# Tuning a minibinder against a lysine-rich cytochrome surface

How do you grip a surface made mostly of loops and crowded with positive charge? Its lysines and arginines invite salt bridges, but they are flexible and happy in water, and hydrophobic footholds are scarce. That is the problem posed by this site on a cytochrome c domain-containing protein from a Nitrospirota bacterium.

Target sequence: MKKLMFGLVLMLCFSFTASADDVKNGEAIFHKKCKACHRLTDGTKVGPGLLGVTKRRSMEWLHRWLQNPKGMIKSGDPIAVALKKKYKKTMRKLKEMQTEQNRKDIIAFLKQNDSAL

Starting 65-residue minibinder: EPLFNVSEKEKKEARKILAILDGMVSIVHKKYSQVDEDSEEANLYEAMMEILTGKEDIVKFLISQ

Predicted starting complex, target first:
């Protein structure tokens, strides 16, 4: 019984390592795929400036939006519909945003951009 | 303090120019959305949007004066 409990504790210690979000990968994705249409300031480019976006939107909303912007507009999400009306453009669905970890990484980068707010 | 003395008549003309530039951005963005995101055509359309939005910034600055 004592030997079994000791082995269980050791297994639990090894089971709790978790991957951290990678801000550098998020920054790389932003420069490769987002910068053409978005500023990290509040200034409009092709689409809205992204300053404060992690303060304005829930993490769940950002995940859904990054994954399928057109689908959110079609579903009638009020924020997505308002963005389409204001900018008259639909943000493209990116293959990089179909990976949950890539979405977490870009969001972590955007949170870093918002950290002085 | 404005750097330029821009009249309301001049601002009205600048707003017309801004509307034209925004229309050009929309045309380029539509074409950009129709090509492979990793293609050379996508790179060209991105560069066009950078140029057009840079011109919009200049016009918006004049309107703000």

The binder presents two helices and their connecting loop. Each mutant is built on the current lead, initially this starting design. All structures and binding outcomes here are computed, not measured.

1. H29F changes the binder's His29, which rests against target Val46 and Lys89 from helix 1. This variant should, by prediction, bind far less tightly than the current lead. No reliable pose emerges, so there are no contacts to explain why.

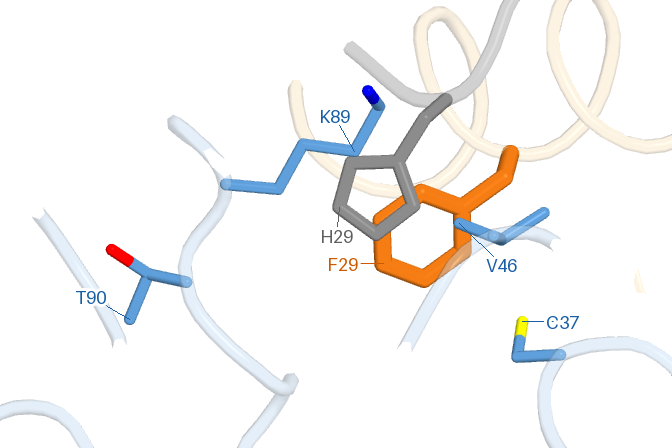
H29F near target Cys37, Val46, Lys89 and Thr90, with the old side chain gray, the new one orange and target residues blue. The close-ups each come from a single predicted structure, whose polar contacts are dashed; a bond that most other predictions lack is treated as absent in the text.

2. T53F enlarges the binder's Thr53, a helix 2 residue lying against target Lys45. Should the binder carry it, predicted affinity will fall. The ring reaches target Lys45 and Val46, but binder Val25 and Met49 lose their hydrophobic contacts. It probably displaces better packing than it supplies.

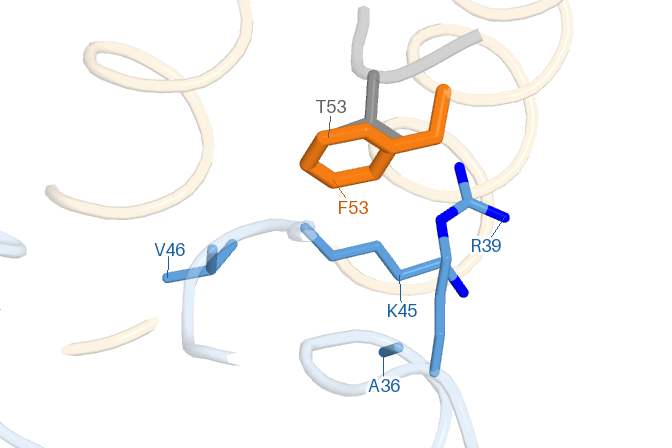
T53F with target Ala36, Arg39, Lys45 and Val46.

3. V25E+E50I+T53G alters the binder's Val25, which touches target Val46, and its Glu50 and Thr53, which respectively pair with and lean on target Lys45. The model suggests this severely hinders recognition. No dependable pose forms. Putting charge beside a valine and removing a salt bridge are both plausible costs.

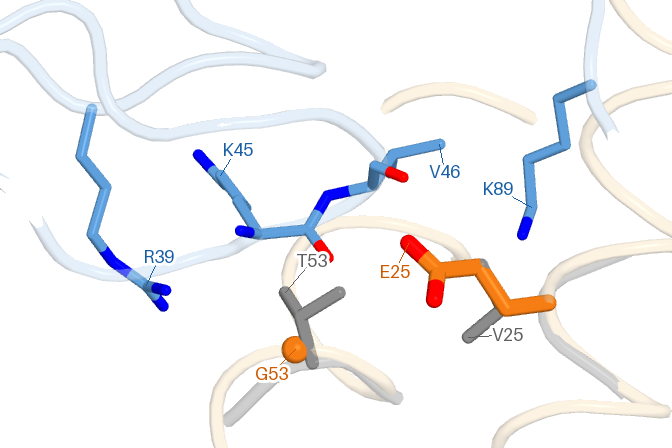
V25E and T53G overlaid on the lead's pose, with target Arg39, Lys45, Val46 and Lys89.

4. E37Q neutralizes the binder's loop residue Glu37, which forms a salt bridge with target Lys33, packs against Leu94 and Lys95, and sits near Glu96. I'd call it a predicted winner for binding. Gln37 keeps the packing and hydrogen-bonds to target Glu96, to the Lys95 backbone and, through a backbone contact, to Lys33. Replacing repulsion with hydrogen bonds apparently outweighs the lost salt bridge. This becomes the current lead.

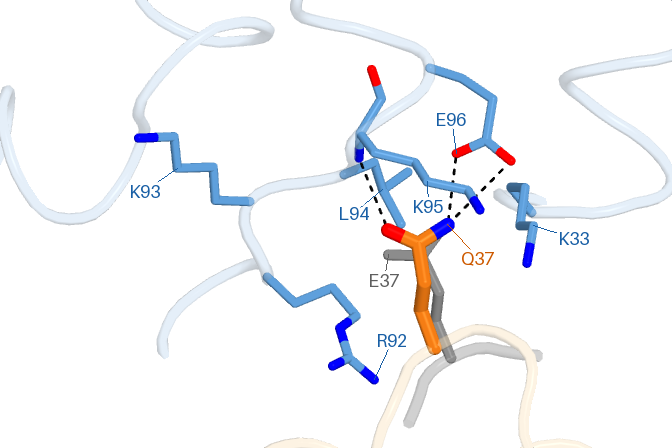
E37Q with target Lys33 and Arg92 through Glu96.

5. Y32F+E46K+E50M changes the binder's Tyr32, which holds target Arg92 by packing and a backbone hydrogen bond, plus Glu46 and Glu50, which touch target Ala36. Glu50 also pairs with target Lys45. The edits may render the binder far less potent, the model predicts. The pose is unresolved; losing two acids and adding a lysine likely suits this positive surface poorly.

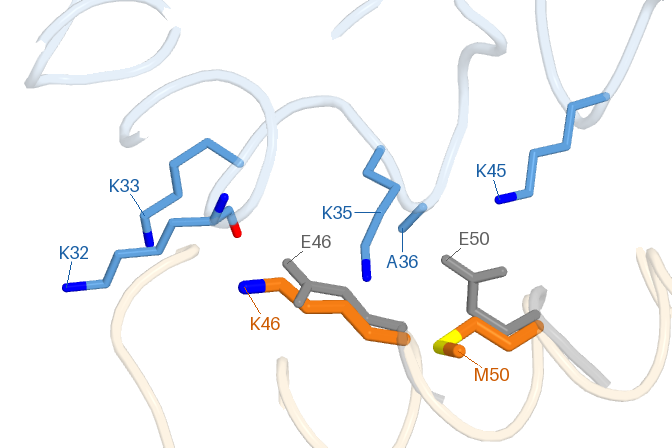
E50M and E46K overlaid on the lead's pose, with target Lys32, Lys33, Lys35, Ala36 and Lys45.

6. Y32H puts a smaller ring at the binder's Tyr32, the helix 1 partner of target Arg92. The variant is expected to bind about as well as the current lead. His32 loses the packing but keeps the backbone hydrogen bond, suggesting that the packing is dispensable. The lead keeps its tyrosine.

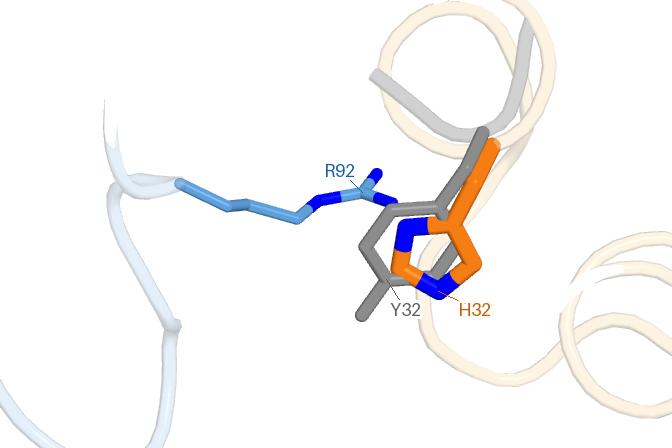
Y32H beside target Arg92.

7. S26Y+H29F+T53D replaces the binder's Ser26, hydrogen-bonded to target Lys89, along with His29 (against target Val46 and Lys89) and Thr53 (against target Lys45). With these edits, computed affinity drops sharply. No credible pose is found. Two new rings a helical turn apart might crowd target Lys89, though the edits cannot be separated.

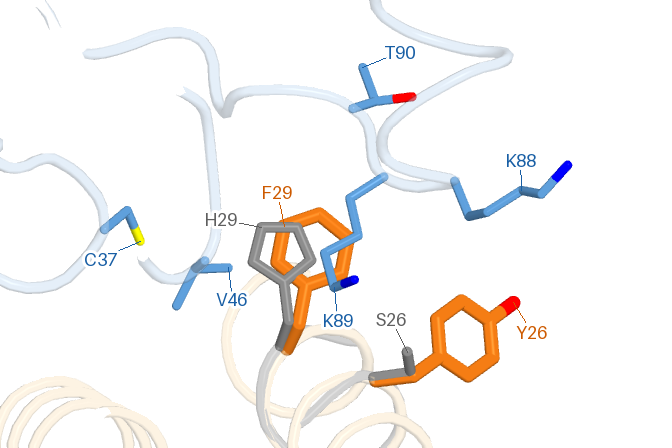
H29F and S26Y overlaid on the lead's pose, with target Cys37, Val46, Lys88, Lys89 and Thr90.

8. V25I+H29F+E56M changes the binder's Val25 and His29, which share target Val46, with His29 also touching target Lys89. Binder Glu56, in helix 2, has no lasting contact. The model suggests the combination enhances recognition. Ile25 stays on target Val46, while Phe29 spans Cys37, Val46, Lys89 and Thr90; Met56 stays off the interface. Fuller hydrophobic packing is a likely reason, but H29F fared badly in mutants 1 and 7, so context matters and no single edit earns the credit. All three join E37Q in the current lead.

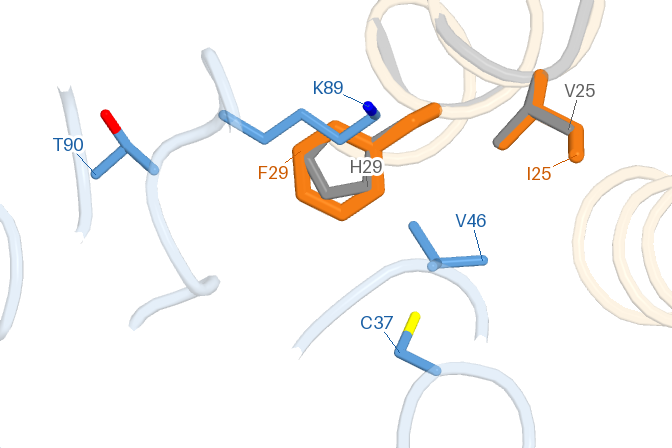
H29F and V25I with target Cys37, Val46, Lys89 and Thr90.

9. F29Y+Q37M+T53K edits the binder's Phe29 in the patch around target Val46, Gln37 with its hydrogen bonds to target Lys33, Lys95 and Glu96, and Thr53 on target Lys45. I'd call this a heavy loser for predicted binding. The model cannot place it reliably. Methionine lacks the amide's hydrogen bonding, and the new lysine may be repelled.

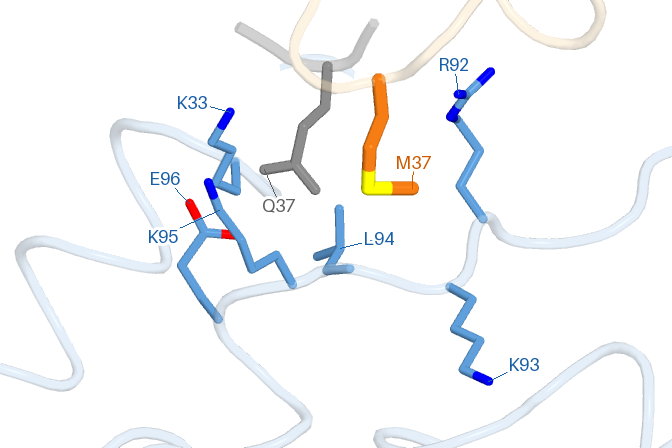
Q37M with target Lys33 and Arg92 through Glu96.

10. F29Y+Y32R+D57A changes the binder's Phe29 by target Val46, Tyr32 on target Arg92, and Asp57, a helix 2 residue salt-bridged to target Arg39. In the prediction, this leaves the binder much less potent. No trustworthy pose remains. The added positive charge is one suspect, and a hydroxyl in the hydrophobic patch is another.

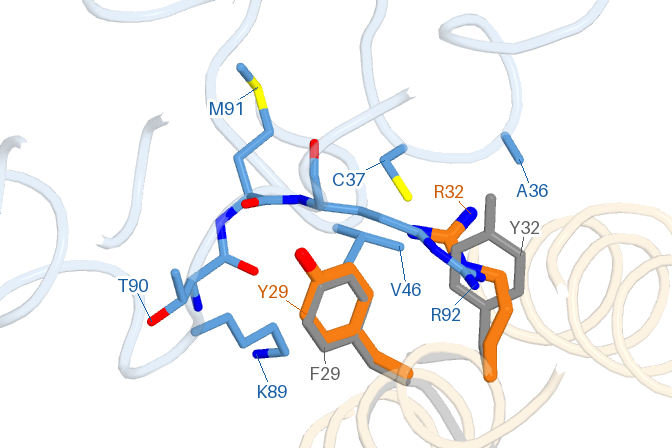
F29Y and Y32R overlaid on the lead's pose, with target Ala36, Cys37, Val46 and Lys89 through Arg92.

11. F29L+E50Q+D57E swaps the binder's Phe29, which covers the target's Val46 patch, and the acids paired with target Lys45 and Arg39. The variant should bind far more weakly, according to the model. Leu29 reaches only target Lys89 and Gln50 loses its salt bridge, though Glu57 keeps its own. The binder shifts, gaining contacts at target Lys89 and Arg92 while releasing Lys33. Weakened anchors probably let it slide.

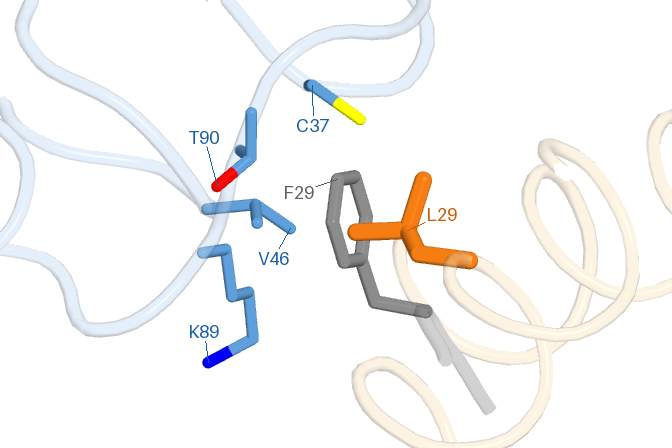
F29L with target Cys37, Val46, Lys89 and Thr90.

12. F29M+Y32F+E50M replaces the binder's Phe29 on target Val46, Tyr32 on target Arg92 and Glu50 opposite target Lys45. Should the binder carry all three, predicted affinity will plunge. No convincing pose appears. Flexible methionines may be poor substitutes for a flat ring and a charge pair.

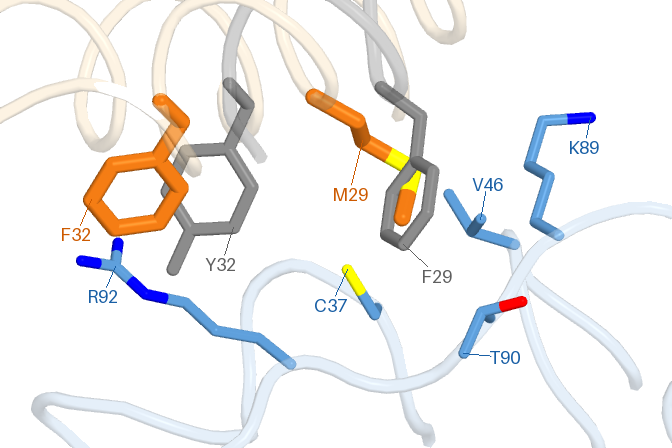
F29M and Y32F with target Cys37, Val46, Lys89, Thr90 and Arg92.

13. Y32R alone replaces the binder's Tyr32, which packs and hydrogen-bonds with target Arg92. The model suggests it hinders recognition. Arg32 loses both contacts and brings like charges together. Binder Ser33 and Gln37 pick up target Arg92, but packing on target Thr90 and Cys37 suffers. Since histidine was tolerated, repulsion is a likelier cause than losing tyrosine.

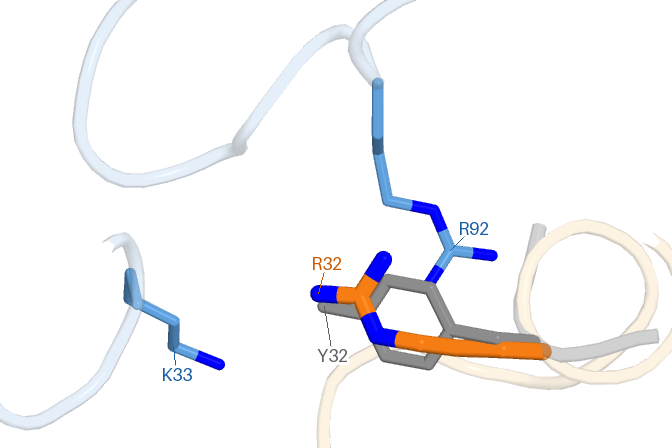
Y32R with target Lys33 and Arg92.

14. Q37L+T53S+D57N changes the binder's Gln37, hydrogen-bonded around target Lys95, Thr53 on target Lys45, and Asp57, paired with target Arg39. I'd call it a big loser in the computed comparison. Ser53 keeps its contact, but Leu37 merely leans on target Arg92, Asn57 only grazes Arg39 and Thr44, and binder Phe29 loses some packing. Giving up polar anchors in both loop and helix probably loosens the fit.

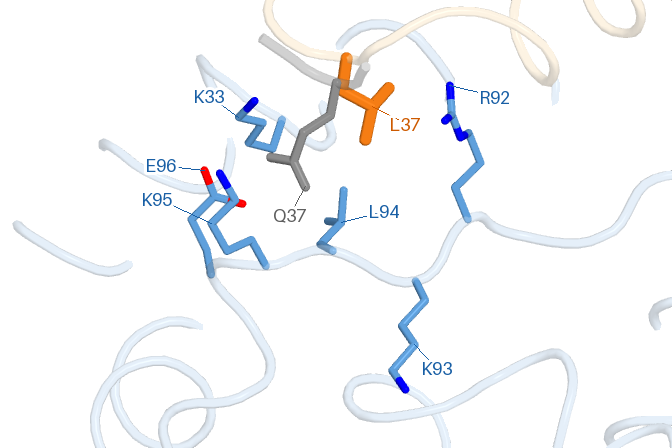
Q37L with target Lys33 and Arg92 through Glu96.

15. S33D+Q34G+Q37E alters the binder's Ser33, which brushes target Arg92, Gln34, which has no regular partner, and Gln37, bonded to target Lys33, Lys95 and Glu96. The model says this may make the binder less potent. Asp33 and Glu37 gain salt bridges to target Arg92 and Lys33, yet the hydrogen bond to target Glu96 goes, as does some binder Phe29 packing. Glycine may also destabilize the end of helix 1.

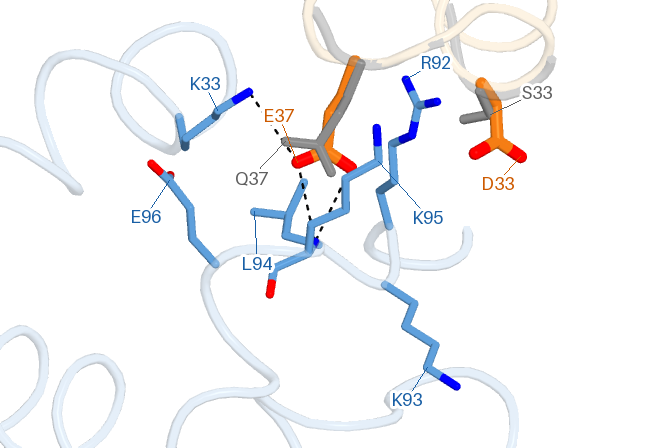
Q37E and S33D with target Lys33 and Arg92 through Glu96.

16. V35L+D36T+K60R edits the binder's loop, where Val35 makes a backbone hydrogen bond with target Arg92 and Asp36 skims it, plus the unengaged Lys60 in helix 2. This variant is predicted to bind less tightly. The contacts at both loop positions persist, but Arg60 approaches target Arg39, and contacts with target Cys37 and Lys33 disappear. Repulsion may be nudging the binder away.

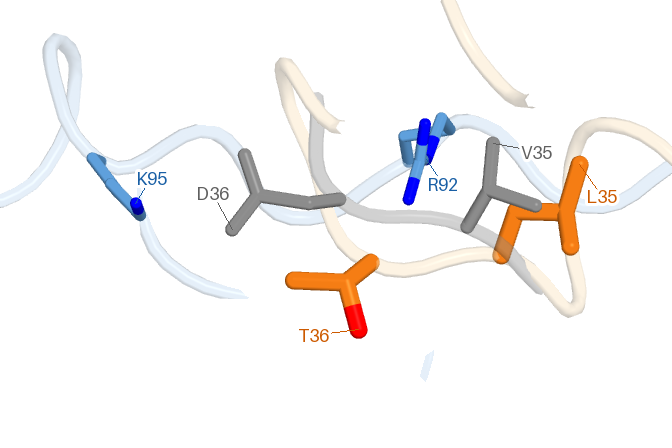
V35L and D36T with target Arg92 and Lys95.

17. T53K by itself lengthens and charges the binder's Thr53, next to target Lys45. With this edit, modelled affinity falls steeply. No reliable pose survives. Repulsion from target Lys45 and Arg39 is plausible, and the phenylalanine result suggests bulk is unwelcome too.

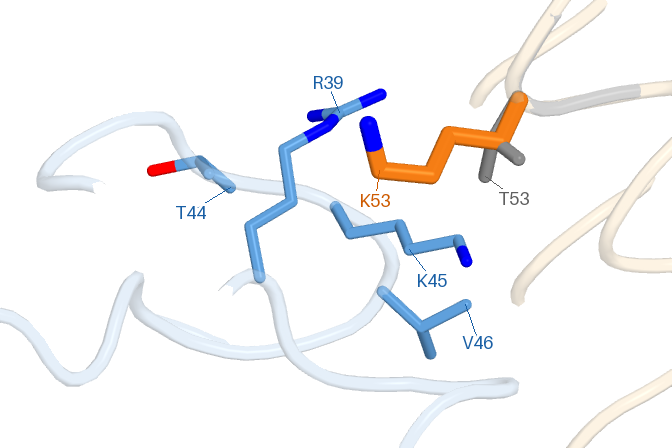
T53K overlaid on the lead's pose, with target Arg39, Thr44, Lys45 and Val46.

18. S33Q extends the binder's Ser33, in only glancing contact with target Arg92. The model suggests recognition is essentially unaffected. Gln33 hydrogen-bonds to the target's Thr90 backbone while binder Phe29 loses target Cys37, perhaps an even trade. The lead keeps its serine.

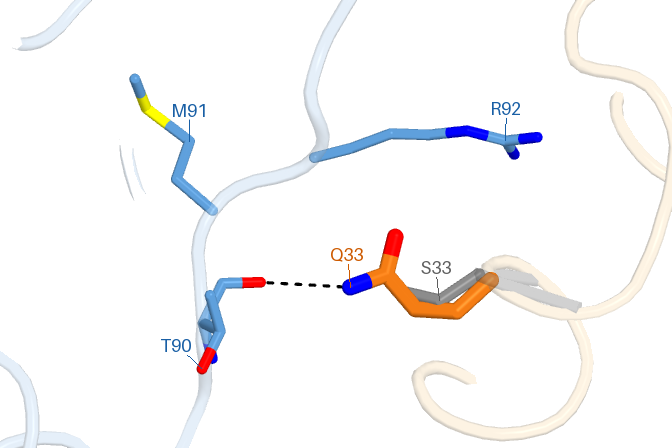
S33Q with target Thr90, Met91 and Arg92.

19. I25M+D38Y+T53S changes the binder's Ile25 on target Val46, Thr53 on target Lys45, and loop residue Asp38, which pairs with target Lys33 and Lys95 near Glu96. I'd call it a predicted loser for binding. Met25 and Ser53 keep their partners, and Tyr38 packs on target Lys95 and Glu96, hydrogen-bonding to the latter. That seemingly cannot repay the lost salt bridges and binder Phe29's lost contact with target Cys37.

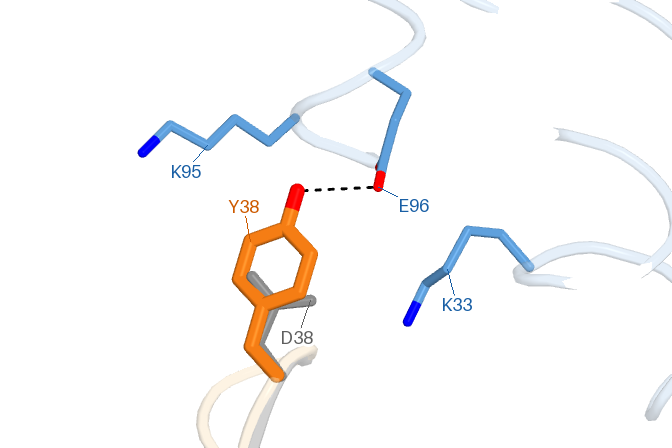
D38Y with target Lys33, Lys95 and Glu96.

The best design is mutant 8, carrying V25I+H29F+E37Q+E56M. It has a confidently modelled interface and is predicted to bind far better than the start.

Final sequence: EPLFNVSEKEKKEARKILAILDGMISIVFKKYSQVDQDSEEANLYEAMMEILTGKMDIVKFLISQ

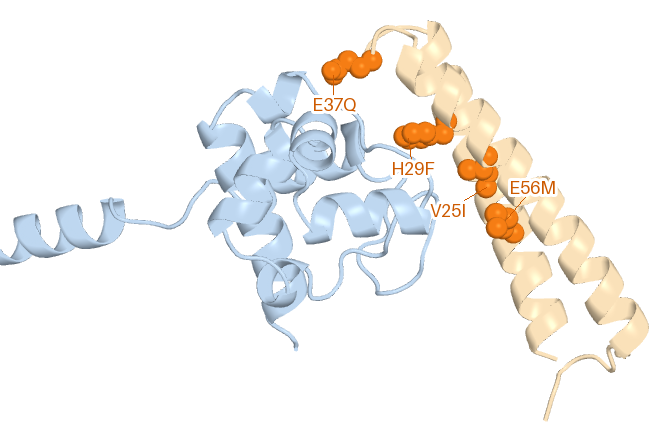
The final complex, with the target pale blue, the binder pale orange and side chains that differ from the start as orange spheres.

What does this target want? The predictions favor a hydrophobic center ringed by well-placed polar contacts. Binder Ile25, Phe29 and Met49 cover target Val46, with the latter two reaching Cys37, although phenylalanine succeeds only alongside the other retained edits. At binder position 37, a neutral amide suits the mixed charges of target Lys33, Lys95 and Glu96. The favored design keeps binder acids at 38, 50 and 57, facing target Lys33 and Lys95, Lys45, and Arg39 respectively. Binder Ser26 hydrogen-bonds to target Lys89, while positions 32 and 35 hold target Arg92 through backbone hydrogen bonds, with tyrosine or histidine acceptable at 32.

The predictions argue against positive charge at binder positions 32 and 53, against bulk at 53, and against new contacts that come at the expense of the central packing.